# A minibinder against a Gilliamella glycosyltransferase

The target is a glycosyltransferase from Gilliamella, possibly just one domain of it.

Target sequence: MFNAEDFIESKKTIVNNLVPYCSTLHIALGFDDNYALPAGITILSVINNTPNYNLHFHLFVDKVSNSNIDKFKQLANDKIAITLYTINSTV

Starting minibinder: GYAKVEDFRLKDGSVLRLPLPPPYAYVRVRYDDDDDIYYAVVIFSSDDFSEEKKEAIAEAAEEAAFS

The two are predicted to dock like this:
Amino acid sequence: MFNAEDFIESKKTIVNNLVPYCSTLHIALGFDDNYALPAGITILSVINNTPNYNLHFHLFVDKVSNSNIDKFKQLANDKIAITLYTINSTV
Amino acid sequence: GYAKVEDFRLKDGSVLRLPLPPPYAYVRVRYDDDDDIYYAVVIFSSDDFSEEKKEAIAEAAEEAAFS
Repeated sequence: MFNAEDFIESKKTIVNNLVPYCSTLHIALGFDDNYALPAGITILSVINNTPNYNLHFHLFVDKVSNSNIDKFKQLANDKIAITLYTINSTV
Repeated sequence: GYAKVEDFRLKDGSVLRLPLPPPYAYVRVRYDDDDDIYYAVVIFSSDDFSEEKKEAIAEAAEEAAFS
């Protein structure tokens, strides 16, 4: 019986200037550092294939390096919001 | 490369494509008519995330989409 709040250690939203007249598609990805590259490829593909929506990516990361985190942060702009959730690996 | 692509038709007629690299993708896509919200959950589990962990992420993602 898990409460989602007990599972999430921290949350940080990178961008908040999404275009208000576009619908927003919410895409959550959960991954560890070994899968940060595949996750990034999925994110880029969705961005390239979904130009008419705001995209809000919710990244639930487990021990992902700061270098990979910085790469994800660079994707944010006025059509792409990024929220990083650090997950508790022991729950 | 990718072993599977999930296609979902959006209200404007375009298609959301979710490339799913092998071997450990968990995917859930939903559309809520009442709030006009699409959300998708994709989990890449190289360390074999437990089913409880996957469900907790999916629940948190759903809550975030509706908040």

All structures and binding outcomes here are computed, with no experiment behind them.

## The binder's helix and the loop before it

Round 1 changes binder Phe49 to Leu and Lys53 to Gln, and the pair outperforms the starting design in silico. Loop residue 49 leaves target Gly30, Phe31 and Asp62 for Phe7 and Ser89. In the helix, residue 53 gives up target Ile87 and a salt bridge with Asp62, keeps Phe7 and adds Phe2. Gathering around these aromatic rings may repay the lost charge pair, though neither mutation is isolated here. Both enter the parent sequence, the best design so far, on which each new round builds.

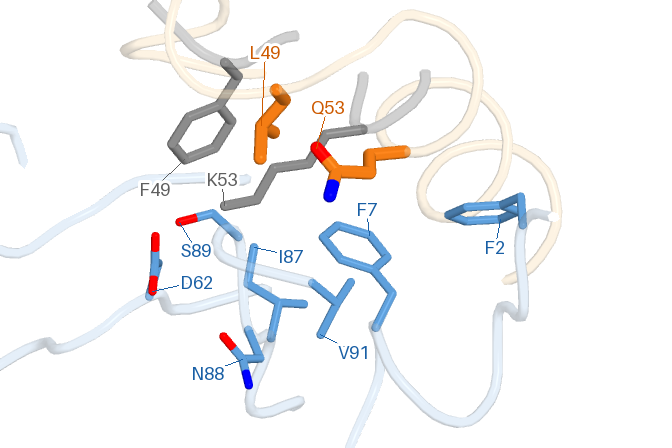
Phe49 to Leu and Lys53 to Gln near target Phe2, Phe7 and Asp62, with old side chains gray, new ones orange and target residues blue. Dashes in these pictures mark polar contacts in a single prediction; the discussion ignores those that don't recur across predictions.

In round 2, Gln53 to Ile is predicted to bind worse. Isoleucine keeps target Phe7 and reaches Ser89 but loses Phe2, while binder Leu49 slips off Phe7 and Ser89. A side chain branched close to the backbone may fit this corner poorly, so extra hydrophobicity is no help. Gln53 stays.

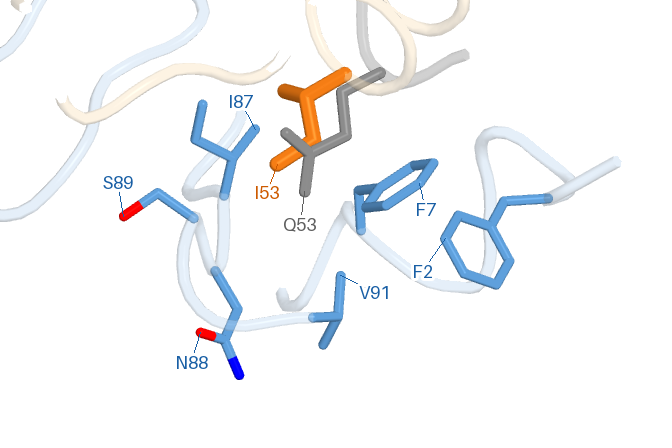
Gln53 to Ile near target Phe2, Phe7 and Ser89.

## The binder's strands and adjoining loops

Round 3 takes Tyr39 to Leu, which ranks better and is carried forward. This position lies in the binder strand that pairs with the target's sheet, and both side chains rest on target His26. That contact alone does not explain the gain. The smaller residue may let the binder settle differently, since its Leu10 and Leu16 pick up target Thr50 and Ile27, respectively.

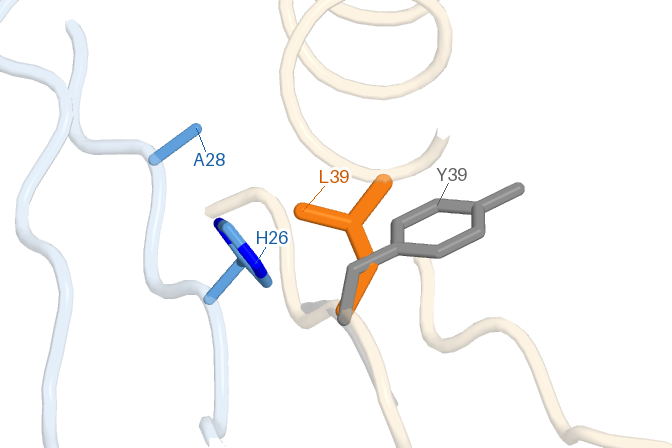
Tyr39 to Leu beside target His26 and Ala28.

With Pro19 to Arg in round 4, the design is predicted to bind more tightly. Proline, in the binder's second strand, lies against Thr42 and Ser45 of a target helix and makes a backbone hydrogen bond to Thr42. Arginine keeps that bond, adds one from its backbone to Ser45, and packs against target Ile41, which binder Pro21 now also reaches. The long aliphatic stem and a backbone freed from proline's ring may both contribute. Arg19 joins the parent sequence.

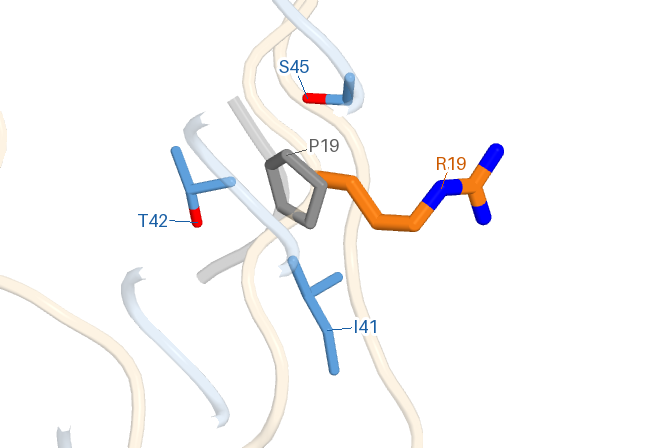
Pro19 to Arg beside target Ile41, Thr42 and Ser45.

Round 5 reverts Leu49 to Phe and ranks about level with the parent sequence, which keeps its leucine. The ring takes up the same target partners, Phe7 and Ser89, and adds Ile87. Either hydrophobic residue seems to serve, which suggests that the gain in round 1 owes more to Gln53.

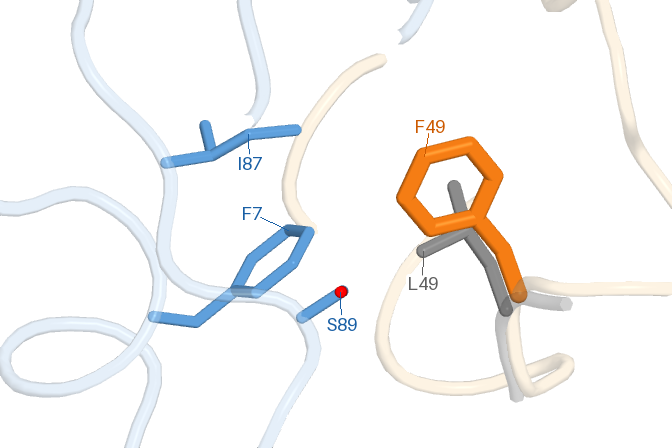
Leu49 to Phe near target Phe7, Ile87 and Ser89.

Pro23 to Trp, in round 6, makes no real difference in silico and is not kept. The loop proline sits against target Tyr35, whereas tryptophan only grazes it. Gains and losses elsewhere may cancel, and the larger ring finds no new surface to cover.

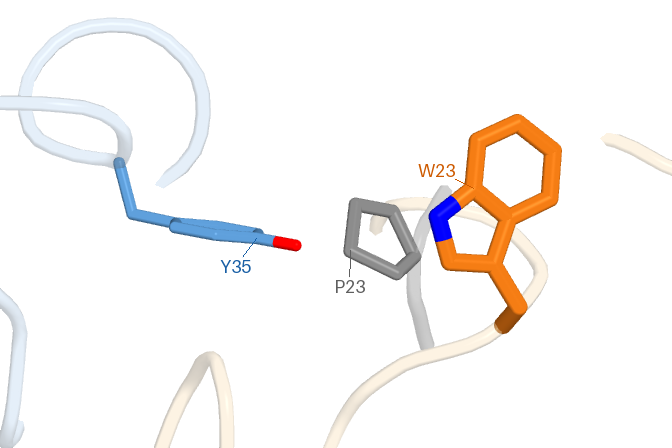
Pro23 to Trp beside target Tyr35.

Round 7 combines Leu16 to Phe with Arg19 to Glu, and the pair is predicted to bind more weakly. Phenylalanine, also in the second strand, extends beyond target Val46 to Leu25 and Ile27. Glutamate retains the backbone bond to target Thr42 and still hydrogen-bonds to Ser45, but loses Ile41. Either crowding at position 16 or the lost packing could be responsible, and both mutations are dropped.

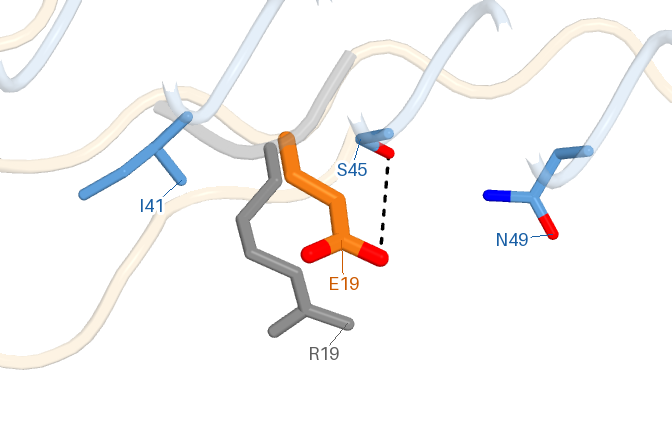
Arg19 to Glu near target Ile41, Ser45 and Asn49.

In round 8, Leu10 to Met with Asp12 to Phe ranks far worse and is discarded. Leu10, in the first strand, packs against target Leu25 and Tyr53, and Asp12 in the following loop also leans on Tyr53. Methionine finds no stable partner, while phenylalanine goes to target Ile27. Binder Leu16 and Arg17 lose contacts too, so the release of Tyr53 may unseat this whole edge.

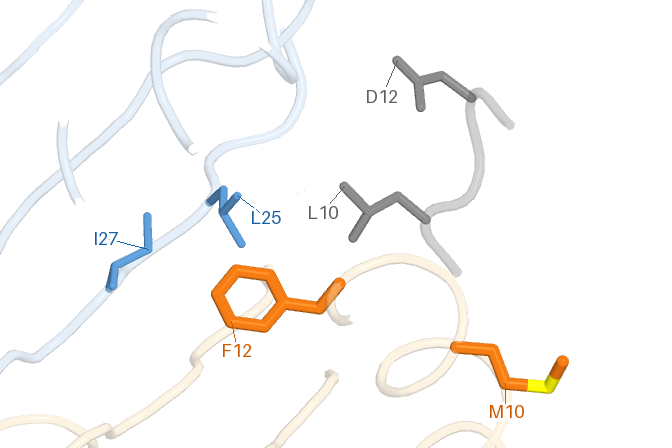
Leu10 to Met and Asp12 to Phe near target Leu25 and Ile27, with the old binder superimposed on the new pose.

Round 9 makes Leu18 to Lys, which underperforms by a wide margin in silico. This second-strand leucine only brushes target Thr42, Ser45 and Val46, and lysine only Ser45, so direct contacts explain little. However, binder Leu16, Arg17 and Arg19 all lose contacts with the target helix. Leu18 probably helps position the strand in a way a charged residue cannot, and it is retained.

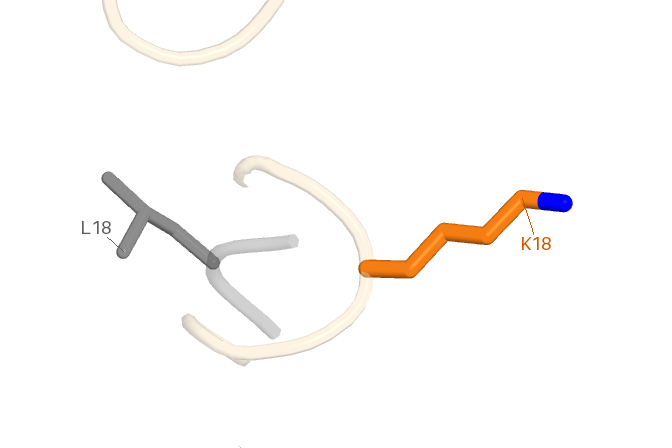
Leu18 to Lys, with the old binder overlaid on the new pose and no target residue near enough to draw.

Leu16 to Trp, in round 10, is predicted to bind much worse. Tryptophan exchanges target Val46 for Leu25, His26, Ile27 and Thr50, but binder Arg17 and Arg19 lose their backbone bonds to Ser45, and Arg19 leaves Ile41. The bulky ring may wedge the strand away from the helix, canceling any benefit of its broader reach. The parent sequence keeps Leu16.

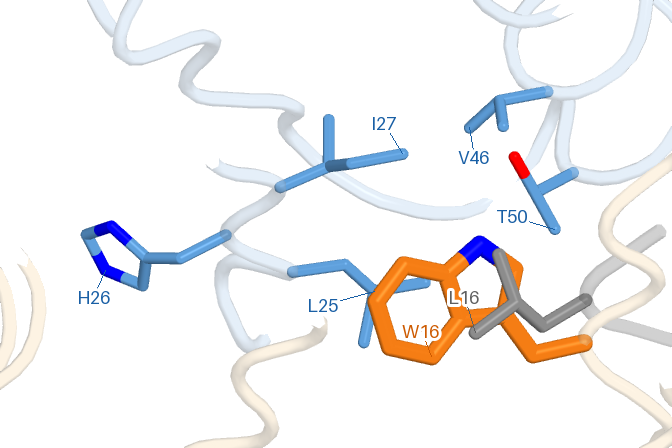
Leu16 to Trp among target Leu25, His26, Ile27, Val46 and Thr50.

## The target's sheet and neighboring helices

Round 11 pairs Leu39 to Pro with Ala61 to Trp and ranks far below the parent sequence. Proline hardly meets target His26, and binder Tyr38 loses its backbone pairing with that residue. In the binder's helix, residue 61 leaves target Phe60 for His26, Ala28 and His58, and hydrogen-bonds to the His26 backbone. Proline is a poor strand residue and a likely cause, but tryptophan may also intrude on the pairing. Neither is kept.

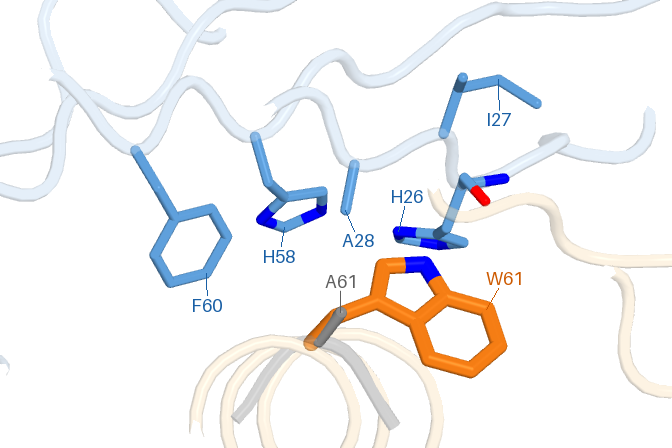
Ala61 to Trp near target His26, Ala28, His58 and Phe60.

For round 12, Pro21 to Leu and Glu52 to Asp leave predicted binding essentially unchanged. Leucine covers target Pro38 and Ile41 as the loop proline does, and the shorter acid in the helix still lies against target Phe2. With the same partners engaged, both positions appear tolerant of these swaps. The parent sequence stands.

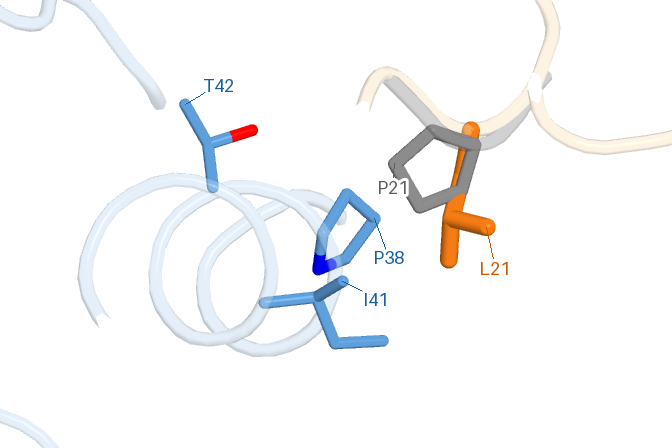
Pro21 to Leu beside target Pro38, Ile41 and Thr42.

Round 13 shortens Arg17 to Ser, and the design is predicted to bind far more weakly. From the second strand, arginine packs against target Asn49 and makes a backbone hydrogen bond to Ser45. Serine merely skims these residues and Val46. It has the same backbone groups, so the long side chain probably helps hold them in bonding position. Arg17 remains.

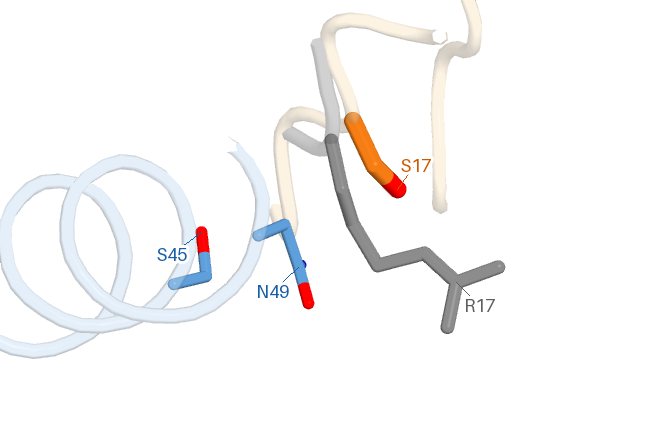
Arg17 to Ser near target Ser45 and Asn49.

In round 14, Phe44 to Gly and Asp48 to Gly together underperform in silico and are set aside. Both lie in the loop after the pairing strand. Gly44 preserves the backbone bond with target Gly30 but gives up the ring's packing on Phe31, Tyr35, Pro38 and Ala39. Gly48 removes a negative charge close to target Asp32. Any relief from that repulsion seems outweighed by the lost packing or a floppier loop.

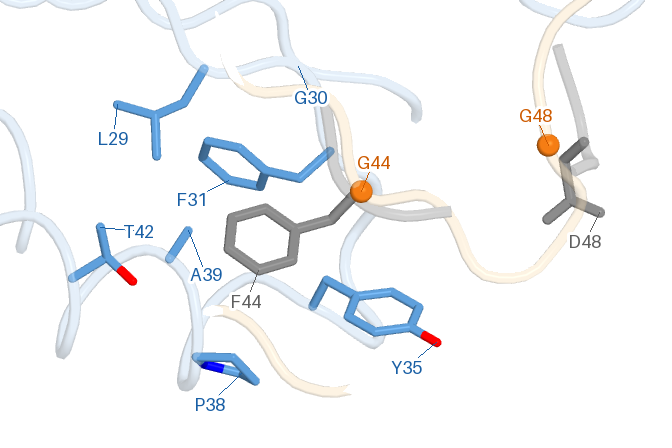
Phe44 to Gly and Asp48 to Gly, with target Gly30, Phe31, Tyr35, Pro38 and Ala39.

Round 15 changes Ile57 to Lys and Ala65 to Gly, both in the helix, and ranks much worse. Isoleucine spans target Phe7 and Phe60, whereas lysine only grazes Ser89. Glycine loses alanine's contact with target His26, and binder residues 49, 52 and 53 shed contacts with Phe7 or Phe2. A charge on this hydrophobic face could displace the helix, and glycine could weaken its end. Both are rejected.

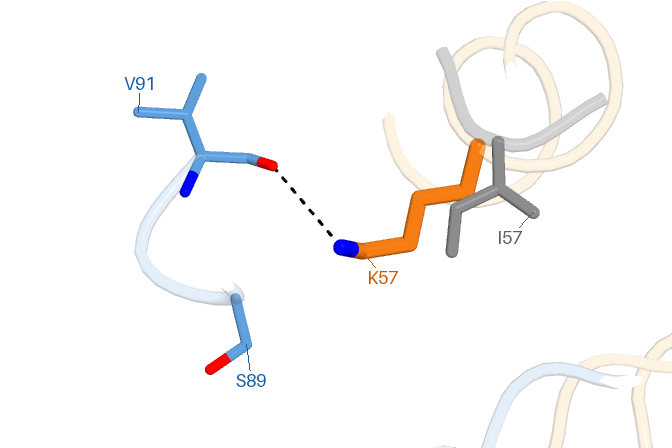
Ile57 to Lys near target Ser89 and Val91, with the old binder superimposed on the new pose.

Val15 to Ile with Phe44 to Tyr, in round 16, ranks about the same and is not adopted. Either residue at strand position 15 makes only glancing contact with target Asn49 and Thr50. Tyrosine keeps the Gly30 backbone bond and the packing on target Tyr35, Pro38 and Ala39, but trades Phe31 for hydrogen bonds to Thr42 and the Pro38 backbone. Those bonds may only repay the cost of taking a hydroxyl out of water.

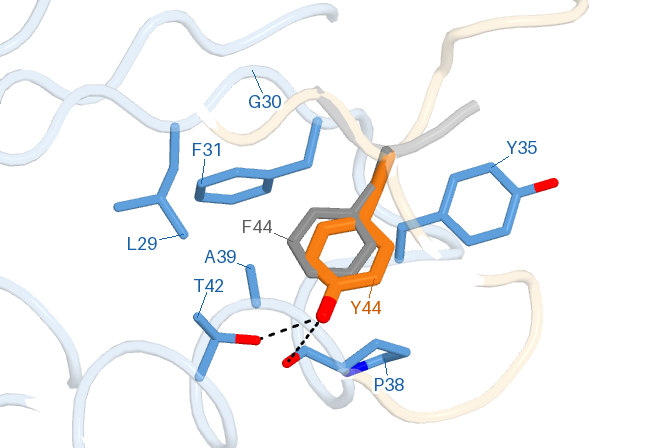
Phe44 to Tyr among target Phe31, Tyr35, Pro38, Ala39 and Thr42.

## What this target wants from a binder

The best design is the parent sequence from round 4, carrying Pro19 to Arg, Tyr39 to Leu, Phe49 to Leu and Lys53 to Gln. It ranks far better than the start, and its interface is predicted with confidence.

Final minibinder: GYAKVEDFRLKDGSVLRLRLPPPYAYVRVRYDDDDDIYLAVVIFSSDDLSEEQKEAIAEAAEEAAFS

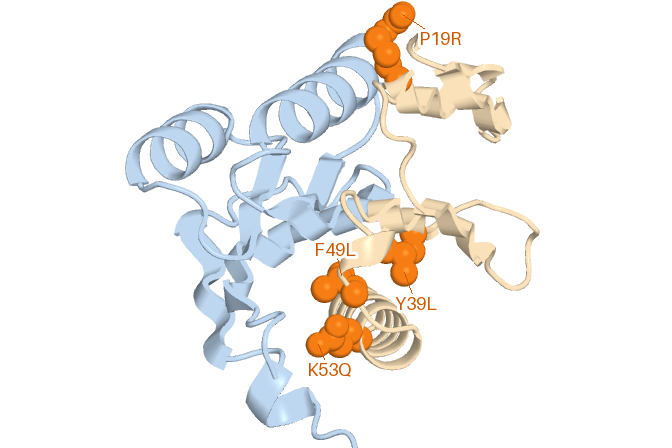
The final complex, with the target pale blue, the binder pale orange and side chains that differ from the start as orange spheres.

The predictions favor a binder that extends the target's sheet, pairing the backbone of binder residues 38, 40, 42 and 44 with target His26, Ala28 and Gly30. Leucine is preferred to tyrosine at binder position 39, and an aromatic ring at 44 suits the patch around target Tyr35, Pro38 and Ala39.

Along the target helix, they favor binder Leu16 against Val46, Leu18 as apparent support, and long arginines at 17 and 19, with backbone bonds to Thr42 and Ser45. Binder Leu10 and Asp12 are best left against target Tyr53. Over target Phe2, Phe7 and Phe60, the preferred binder residues are leucine or phenylalanine at 49, glutamine at 53 and isoleucine at 57, with alanines nearby.

The single changes to avoid, by these predictions, are tryptophan at binder position 16, serine at 17, lysine at 18 and isoleucine at 53. Proline at 39, glycine at 44 and lysine at 57 are also suspect, although each appears only alongside another mutation. Broader side-chain contact tends not to pay here when it disturbs the backbone hydrogen bonds around it.